# An antibody Fv against a RelE/ParE family toxin

The site on this type II toxin-antitoxin RelE/ParE family toxin from Mammaliicoccus sciuri mixes aromatic and aliphatic side chains with arginines and glutamates, spread over helices and an N-terminal loop. A binder has to cover the nonpolar surface while leaving each nearby charge either a partner or access to water. Nothing here has been assayed: the structures and all effects on binding are model predictions.

Target sequence: MRVYIEIVNKDLEKIRKSNSSTRNSVFGHISYLEGAGTEVRRPKADKVEKDIWELRPKKYRILYTYINNEAYLLVVFKKSGNKIPTKELELARKRLETLK

Starting Fv: VH: EVQLQQSGPELVQPGASVKISCKTSGYTFKLHVNHWVKQSHGKSLEWIGGILQLFDKTSYKQSFKDKATLTVDKSSSTAYMELNSLTSEDSAVYYCATISGLYWGQGTLVTVSA VL: DILLTQSPAILSVSPGERVSFSCRASQSVFSFLHWFQQRINGSPRLLIEYAYKLRSGIPSRFSGSGSGTDFTLTINSVESEDIADYYCQQDFSPLPTFGSGTKLEIK

A model of the two together, with the target as the first chain:
Amino acid sequence: MRVYIEIVNKDLEKIRKSNSSTRNSVFGHISYLEGAGTEVRRPKADKVEKDIWELRPKKYRILYTYINNEAYLLVVFKKSGNKIPTKELELARKRLETLK
Amino acid sequence: EVQLQQSGPELVQPGASVKISCKTSGYTFKLHVNHWVKQSHGKSLEWIGGILQLFDKTSYKQSFKDKATLTVDKSSSTAYMELNSLTSEDSAVYYCATISGLYWGQGTLVTVSA
Amino acid sequence: DILLTQSPAILSVSPGERVSFSCRASQSVFSFLHWFQQRINGSPRLLIEYAYKLRSGIPSRFSGSGSGTDFTLTINSVESEDIADYYCQQDFSPLPTFGSGTKLEIK
């Protein structure tokens, strides 16, 4: 499945400069999404709400959506607990609305 | 079917500017990124920059930051690249392309005469 | 910038032969490596995306393999219409780069 990363390029560039363990985990999960498509499974991915999914790499979370058999990364943020911060989820919903 | 139609060839003098257009037709607005690529005669492809139309985000390769200006007219589904202060080193074929190069324009030959 | 090194610069083969194109990245690009064909006077044409995924409408004699830094494009049985330049391209970074290309010639 094609995965569009351009919306979050700025955040991903910061991660490319991080330590190799974090970088490999984040980009490894993006590659997993590309390979698995809609057949993603825990612990690597999970559904958050209607039309919003998450990838679960080390130290980060990536919110994304599926549109016409393609995946769009919407938000990248540093994990700070077990819950997705409200601001990140609101940003993901706003960006999803722009794509629709 | 998606088509990218570029403006025709340009013959220009050194120091001039040129503006190349890339009109997208077909089912294209889900493909919200336009990339521009330079190919000098007999040489490889070089990415210039790209624009994410829906979010008005533009990025450039550093070497093109002062050479190229990328814009989009969303109402006409047309992307533009303006090249300034042209020299003979700017003579090339210039392509517009969609994300990951799935669709390419036919190319625009720019020749800067000595 | 991520440097993509393609080797050899020129491949010269007979029709029906198997040929392989090499692309090496200066750092891991994971699976974010794509292959393009460019015939003389033509625009680049996407053959393979994400290292191994054959695009719709591309002949099955084309295949791709590899991940990380070492990638291979293979034509199982070369045909005369395959005369072209072949490029690898990465979009792992926000600054995509292309390899220098490999020219395929048919004897």

Residues are numbered sequentially along each chain, without an antibody scheme. Each design is built on and compared with the reference, the best design so far.

## The light chain and the helical face

The first design, heavy S100H + light F30Y, is favored by the calculation. In CDR-H3, His100 keeps the serine's contact with target Arg2 and adds a hydrogen bond to target Glu6. In CDR-L1, Phe30 lies against target Asn24, Phe27 and Gly28, whereas Tyr30 lies against target Arg23, Asn24 and Phe27 and hydrogen-bonds to the first two. Both substitutions offer polar groups to polar neighbours, so either may account for the gain. This design becomes the reference.

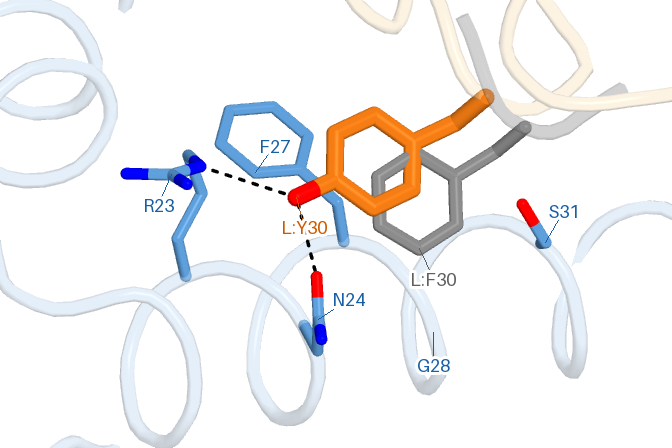
Light F30Y, with the old side chain gray, the new one orange, and target residues including Arg23, Asn24 and Phe27 blue. Here and below, any dashes link polar atoms that lie close in one sampled model; the description keeps to bonds found in a majority of the models.

With light Y30S + F92Q, predicted binding is far weaker. Serine lacks the ring and reach of light Tyr30, and glutamine replaces the CDR-L3 ring that rests on target Arg16 and Phe27. The model cannot place this variant reliably, so its contacts are unknown. Removing two aromatic partners of target Phe27 at once is a plausible cause.

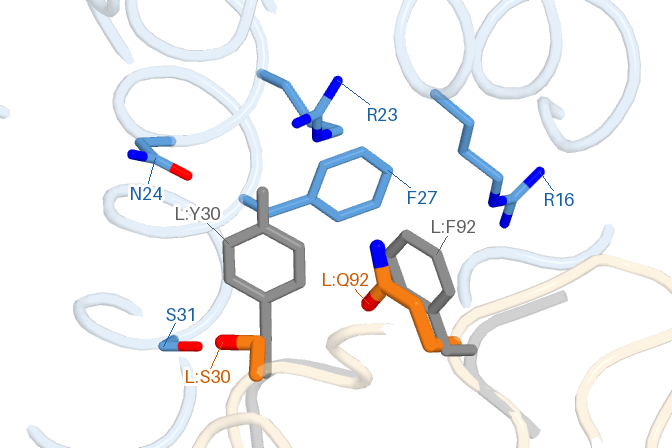
Light Y30S + F92Q laid onto the reference pose, near target Arg16, Arg23, Asn24 and Phe27.

Light Y30L + Y50F is strongly disfavored by the calculation. In the reference, Tyr50 of CDR-L2 sits against target Arg2 and Glu34 and hydrogen-bonds to the backbone of target Val3. No dependable complex emerges for the variant. Neither new side chain can form a hydrogen bond, which suggests that nonpolar bulk alone is insufficient at one or both positions.

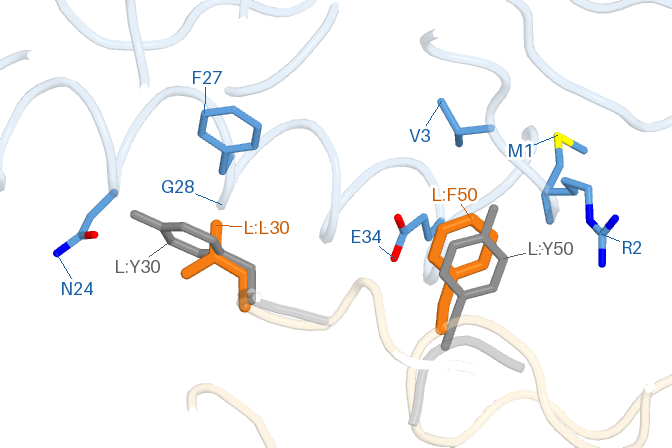
Light Y30L + Y50F with target Arg2, Val3, Asn24, Phe27 and Glu34.

Heavy K30M + light Y30A is predicted to weaken binding greatly. Methionine removes the charge of heavy Lys30, a CDR-H1 residue touching target Ile67, while alanine removes the ring and hydroxyl that serve target Arg23, Asn24 and Phe27. The resulting binding mode is uncertain. Designs that lose the ring at light position 30 keep faring badly, although each carries a second substitution.

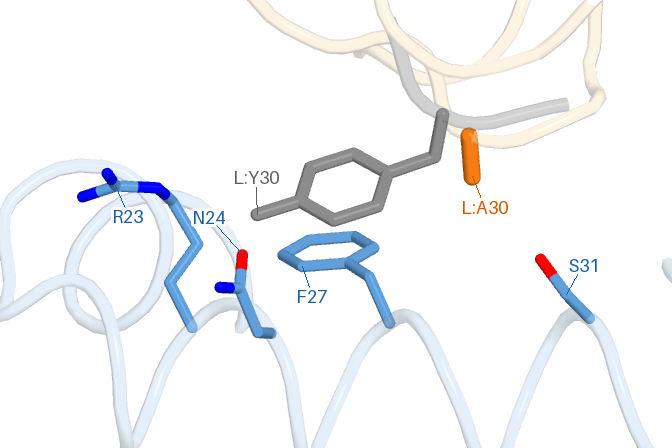
Light Y30A overlaid on the reference pose, beside target Arg23, Asn24 and Phe27.

The calculation heavily disfavors light F32L + S93D. In the reference, Phe32 of CDR-L1 covers target Phe27 and Ile30, and Ser93 of CDR-L3 only grazes target Arg16. Aspartate could in principle pair with that arginine, but there is no trustworthy structure to show it. Leucine may fill the hydrophobic patch less well than a flat ring.

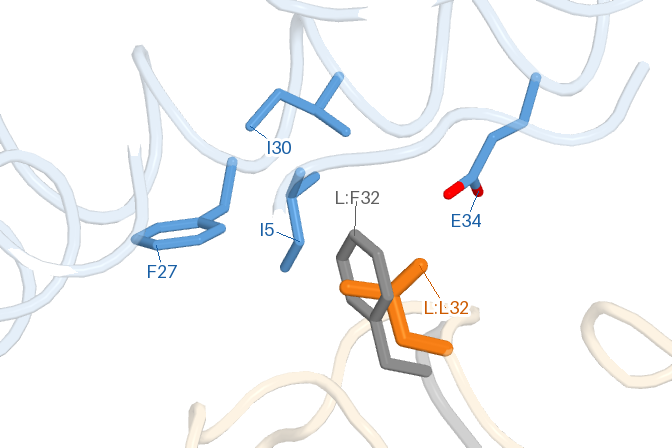
Light F32L among target Ile5, Phe27, Ile30 and Glu34.

## The heavy chain and the N-terminal loop

For heavy H100Y + light F92E, predicted binding is much weaker. The variant has no reliable placement, so any explanation rests on the reference. Tyrosine may be too large to reproduce the bond from heavy His100 to target Glu6. Glutamate, though complementary to target Arg16, would put a charge where light Phe92 meets the ring of target Phe27.

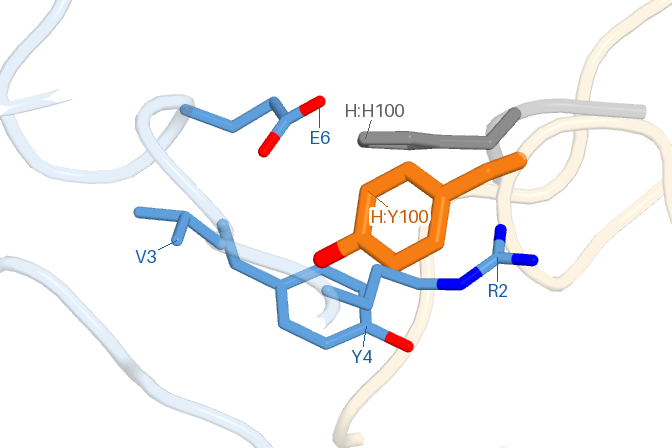
Heavy H100Y laid onto the reference pose, with target Arg2, Val3, Tyr4 and Glu6.

Heavy L31F leaves predicted binding about the same. Leucine and phenylalanine at this CDR-H1 position both contact target Tyr4 and Tyr72, and neighbouring heavy Lys30 gains a hydrogen bond to the backbone of target Lys100. The ring apparently offers little that leucine does not already supply, and the substitution is not kept.

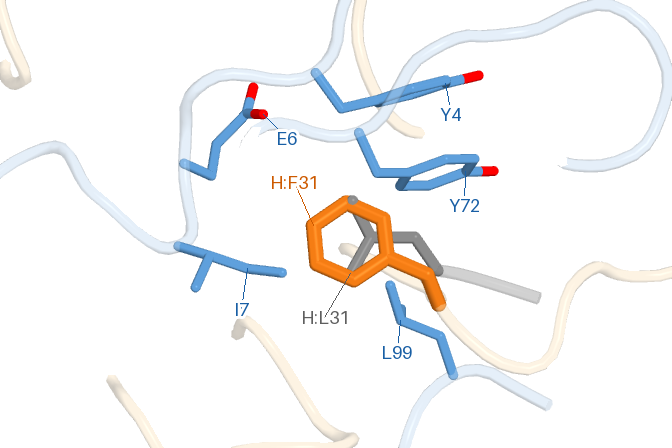
Heavy L31F near target Tyr4, Ile7, Tyr72 and Leu99.

Heavy I99T is predicted to strengthen binding. Ile99 in CDR-H3 touches target Tyr4 and Glu6, while threonine touches only Tyr4. Nearby contacts rearrange: heavy Val33 replaces heavy Leu52 against target Glu6, heavy Leu54 reaches target Thr98, heavy Leu31 leaves target Tyr4, and heavy His100 loses its bond to target Glu6. A smaller, more polar side chain may be easier to accommodate beside a carboxylate, though the contacts do not establish this. Thr99 joins the reference.

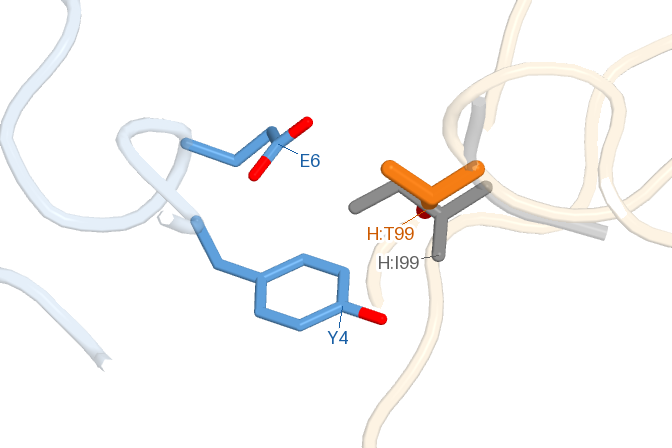
Heavy I99T beside target Tyr4 and Glu6.

## CDR-L3 and the target's charged residues

The calculation favors heavy F29I + light F92Y. Heavy position 29, in CDR-H1, makes no persistent target contact before or after. Light Tyr92, like phenylalanine, rests on target Arg16 and Phe27 and bonds to that arginine through its own backbone. Elsewhere, heavy Leu31 gains target Tyr4 and Ile7, heavy Leu52 takes target Glu6 back from heavy Val33, and heavy Leu54 leaves target Thr98. The substituted residues' contacts do not explain the gain, which may be indirect. Both substitutions carry forward.

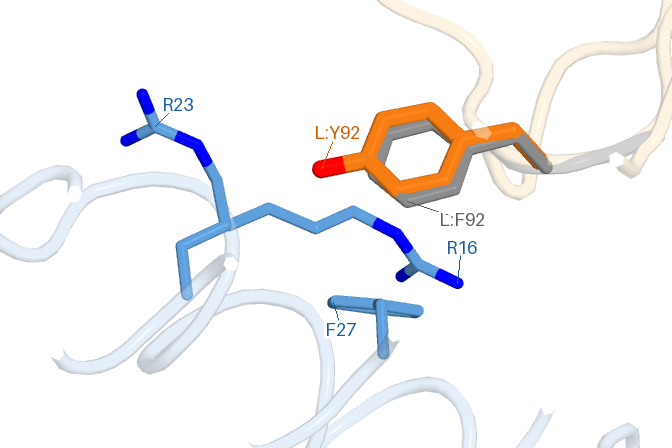
Light F92Y with target Arg16, Arg23 and Phe27.

Predicted binding is weaker with heavy L102D + light Y92F. In CDR-H3, Asp102 turns leucine's packing against target Arg2 into a salt bridge, and the positive light Arg55 now lies close to the same arginine. Light Phe92 retains the tyrosine's contacts. The ion pair may not repay the cost of taking aspartate out of water, but the lost hydroxyl could also matter.

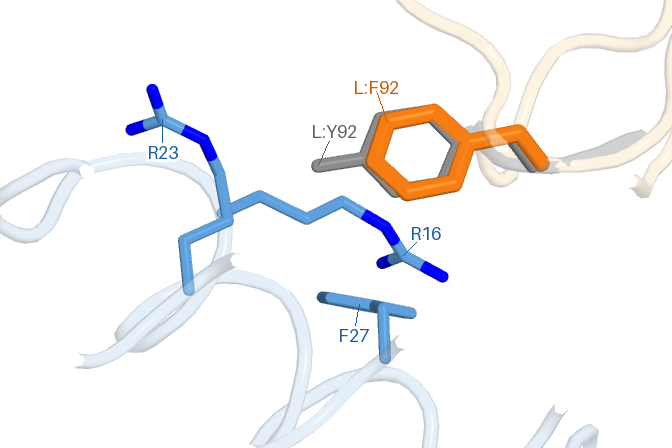
Light Y92F with target Arg16, Arg23 and Phe27.

Light K53W + D91W is strongly disfavored by the calculation. In this reference, Lys53 of CDR-L2 only brushes target Met1 and Glu34, and Asp91 of CDR-L3 only brushes target Ile5. The tryptophans remain just as peripheral, while heavy Leu31 loses target Ile7, heavy Leu54 loses target Leu99, and light Arg55 approaches target Arg2. The rings seem to disturb the fit without burying useful surface.

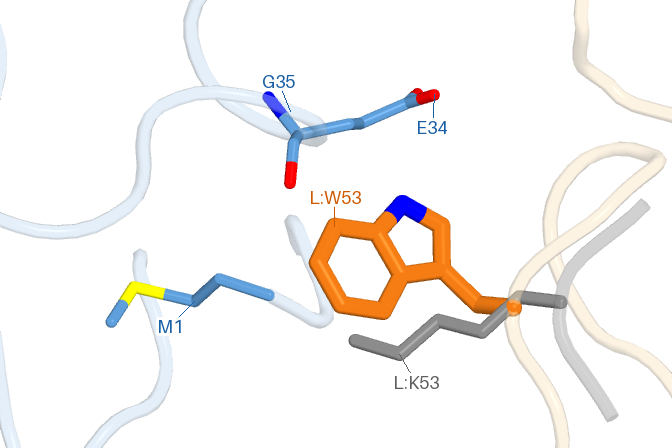
Light K53W near target Met1, Glu34 and Gly35.

## Around target Glu34 and Arg2

With heavy K57I + light S31N, predicted binding is stronger. In CDR-L1, Asn31 keeps serine's hydrogen bond to target Ser31 and adds one to target Glu34, as suits a longer side chain with both donor and acceptor groups. Ile57 in CDR-H2, like the lysine, hardly reaches the target. Light Glu49 gains packing against target Arg2, and heavy-chain contacts shift from Leu31 and Leu52 toward Val33 and Leu54. The amide offers the more direct explanation, but its effect is not isolated. Both substitutions enter the reference.

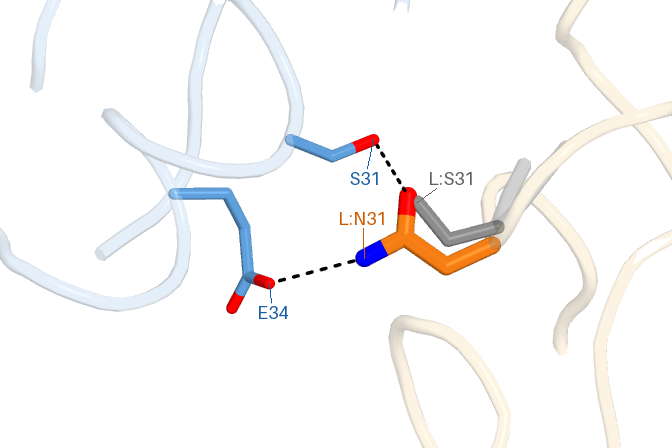
Light S31N beside target Ser31 and Glu34.

Light Y30F + Y50H is predicted to weaken binding. Light Phe30 still covers target Arg23, Asn24 and Phe27 but loses the tyrosine's hydrogen bonds. Light His50 retains target Glu34 while giving up target Arg2 and the bond to the target Val3 backbone. The result is consistent with useful hydroxyls at these positions, without showing which matters more.

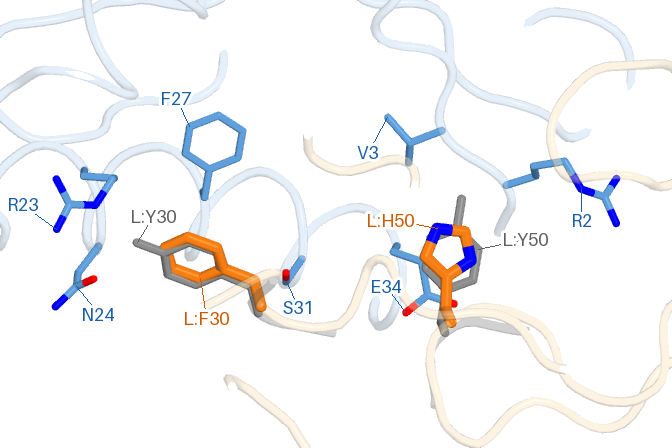
Light Y30F + Y50H with target Arg2, Val3, Arg23, Asn24, Phe27 and Glu34.

The calculation disfavors heavy L102K + light F32L. Heavy Lys102 touches target Arg2 as leucine does, but brings a positive charge next to it. Light Leu32 loses target Ile30 and only skims target Phe27. Packing also disappears between light Glu49 and target Arg2, and between heavy Leu54 and target Leu99. Repulsion and poorer hydrophobic coverage are both plausible costs, even though light Arg55 no longer crowds the target arginine.

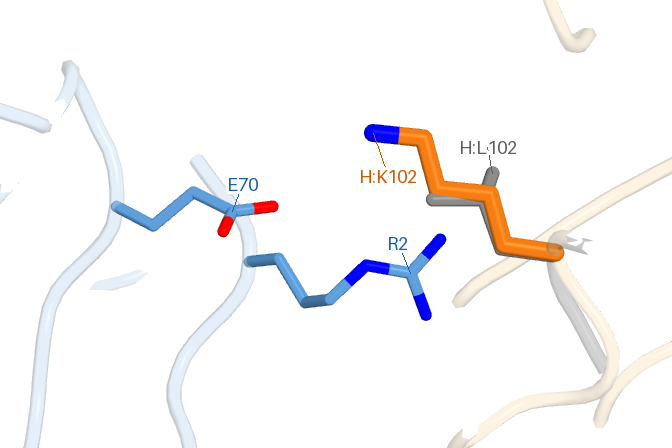
Heavy L102K near target Arg2 and Glu70.

## CDR-H2 and the C-terminal helix

Heavy F55I + light K53H gives weaker predicted binding. Phe55 of CDR-H2 spans target Ile7, Arg95, Thr98 and Leu99, whereas isoleucine reaches only Ile7. Light Lys53, which in this reference forms a salt bridge and a backbone hydrogen bond with target Glu34, gives way to a histidine that only hydrogen-bonds to it. Light Tyr30 also loses its bond to target Arg23. Reduced reach, lost charge or both may be responsible, and the reference stands.

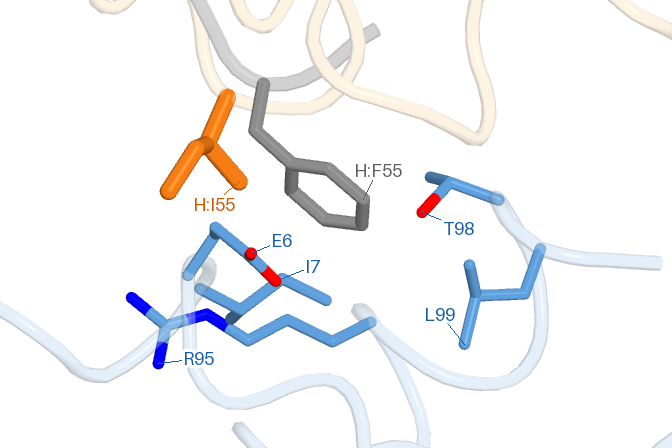
Heavy F55I with target Ile7, Arg95, Thr98 and Leu99.

## The whole interface

The best design carries heavy F29I + K57I + I99T + S100H and light F30Y + S31N + F92Y. Its interface is modelled with confidence, and its predicted binding is far stronger than that of the starting Fv.

Final Fv: VH: EVQLQQSGPELVQPGASVKISCKTSGYTIKLHVNHWVKQSHGKSLEWIGGILQLFDITSYKQSFKDKATLTVDKSSSTAYMELNSLTSEDSAVYYCATTHGLYWGQGTLVTVSA VL: DILLTQSPAILSVSPGERVSFSCRASQSVYNFLHWFQQRINGSPRLLIEYAYKLRSGIPSRFSGSGSGTDFTLTINSVESEDIADYYCQQDYSPLPTFGSGTKLEIK

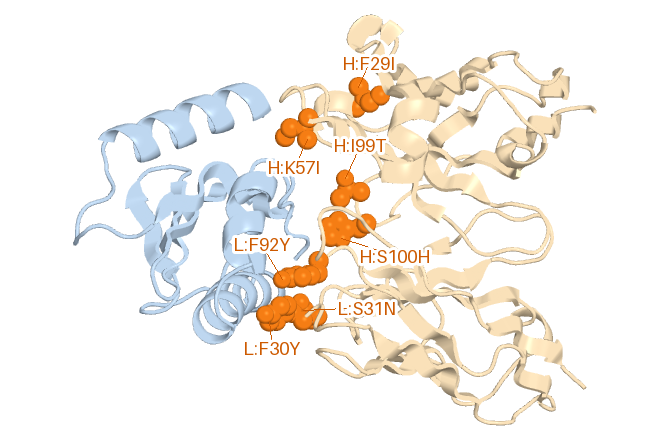
The final complex, with the target pale blue, the binder pale orange, and side chains that differ from the start as orange spheres.

The predictions favor aromatic rings at light positions 30, 32 and 92 around target Phe27, bordered by hydrogen-bonding groups. Light Tyr30 serves target Arg23 and Asn24, light Asn31 bridges target Ser31 and Glu34, and light Tyr50 reaches the backbone of target Val3. The favored design also keeps complementary charges, with light Glu49 at target Arg2 and light Lys53 at target Glu34.

On the heavy chain, the predictions favor Phe55 across target Ile7 and the C-terminal helix, the small polar Thr99 and His100 by target Tyr4, and the neutral Leu102 against target Arg2. They disfavor designs that strip the interface rings or tyrosine hydroxyls, place either charge at heavy position 102, or add tryptophans at light positions 53 and 91. Among the gains, only heavy I99T is tested alone, so the other preferences are inferred from paired substitutions and modelled contacts.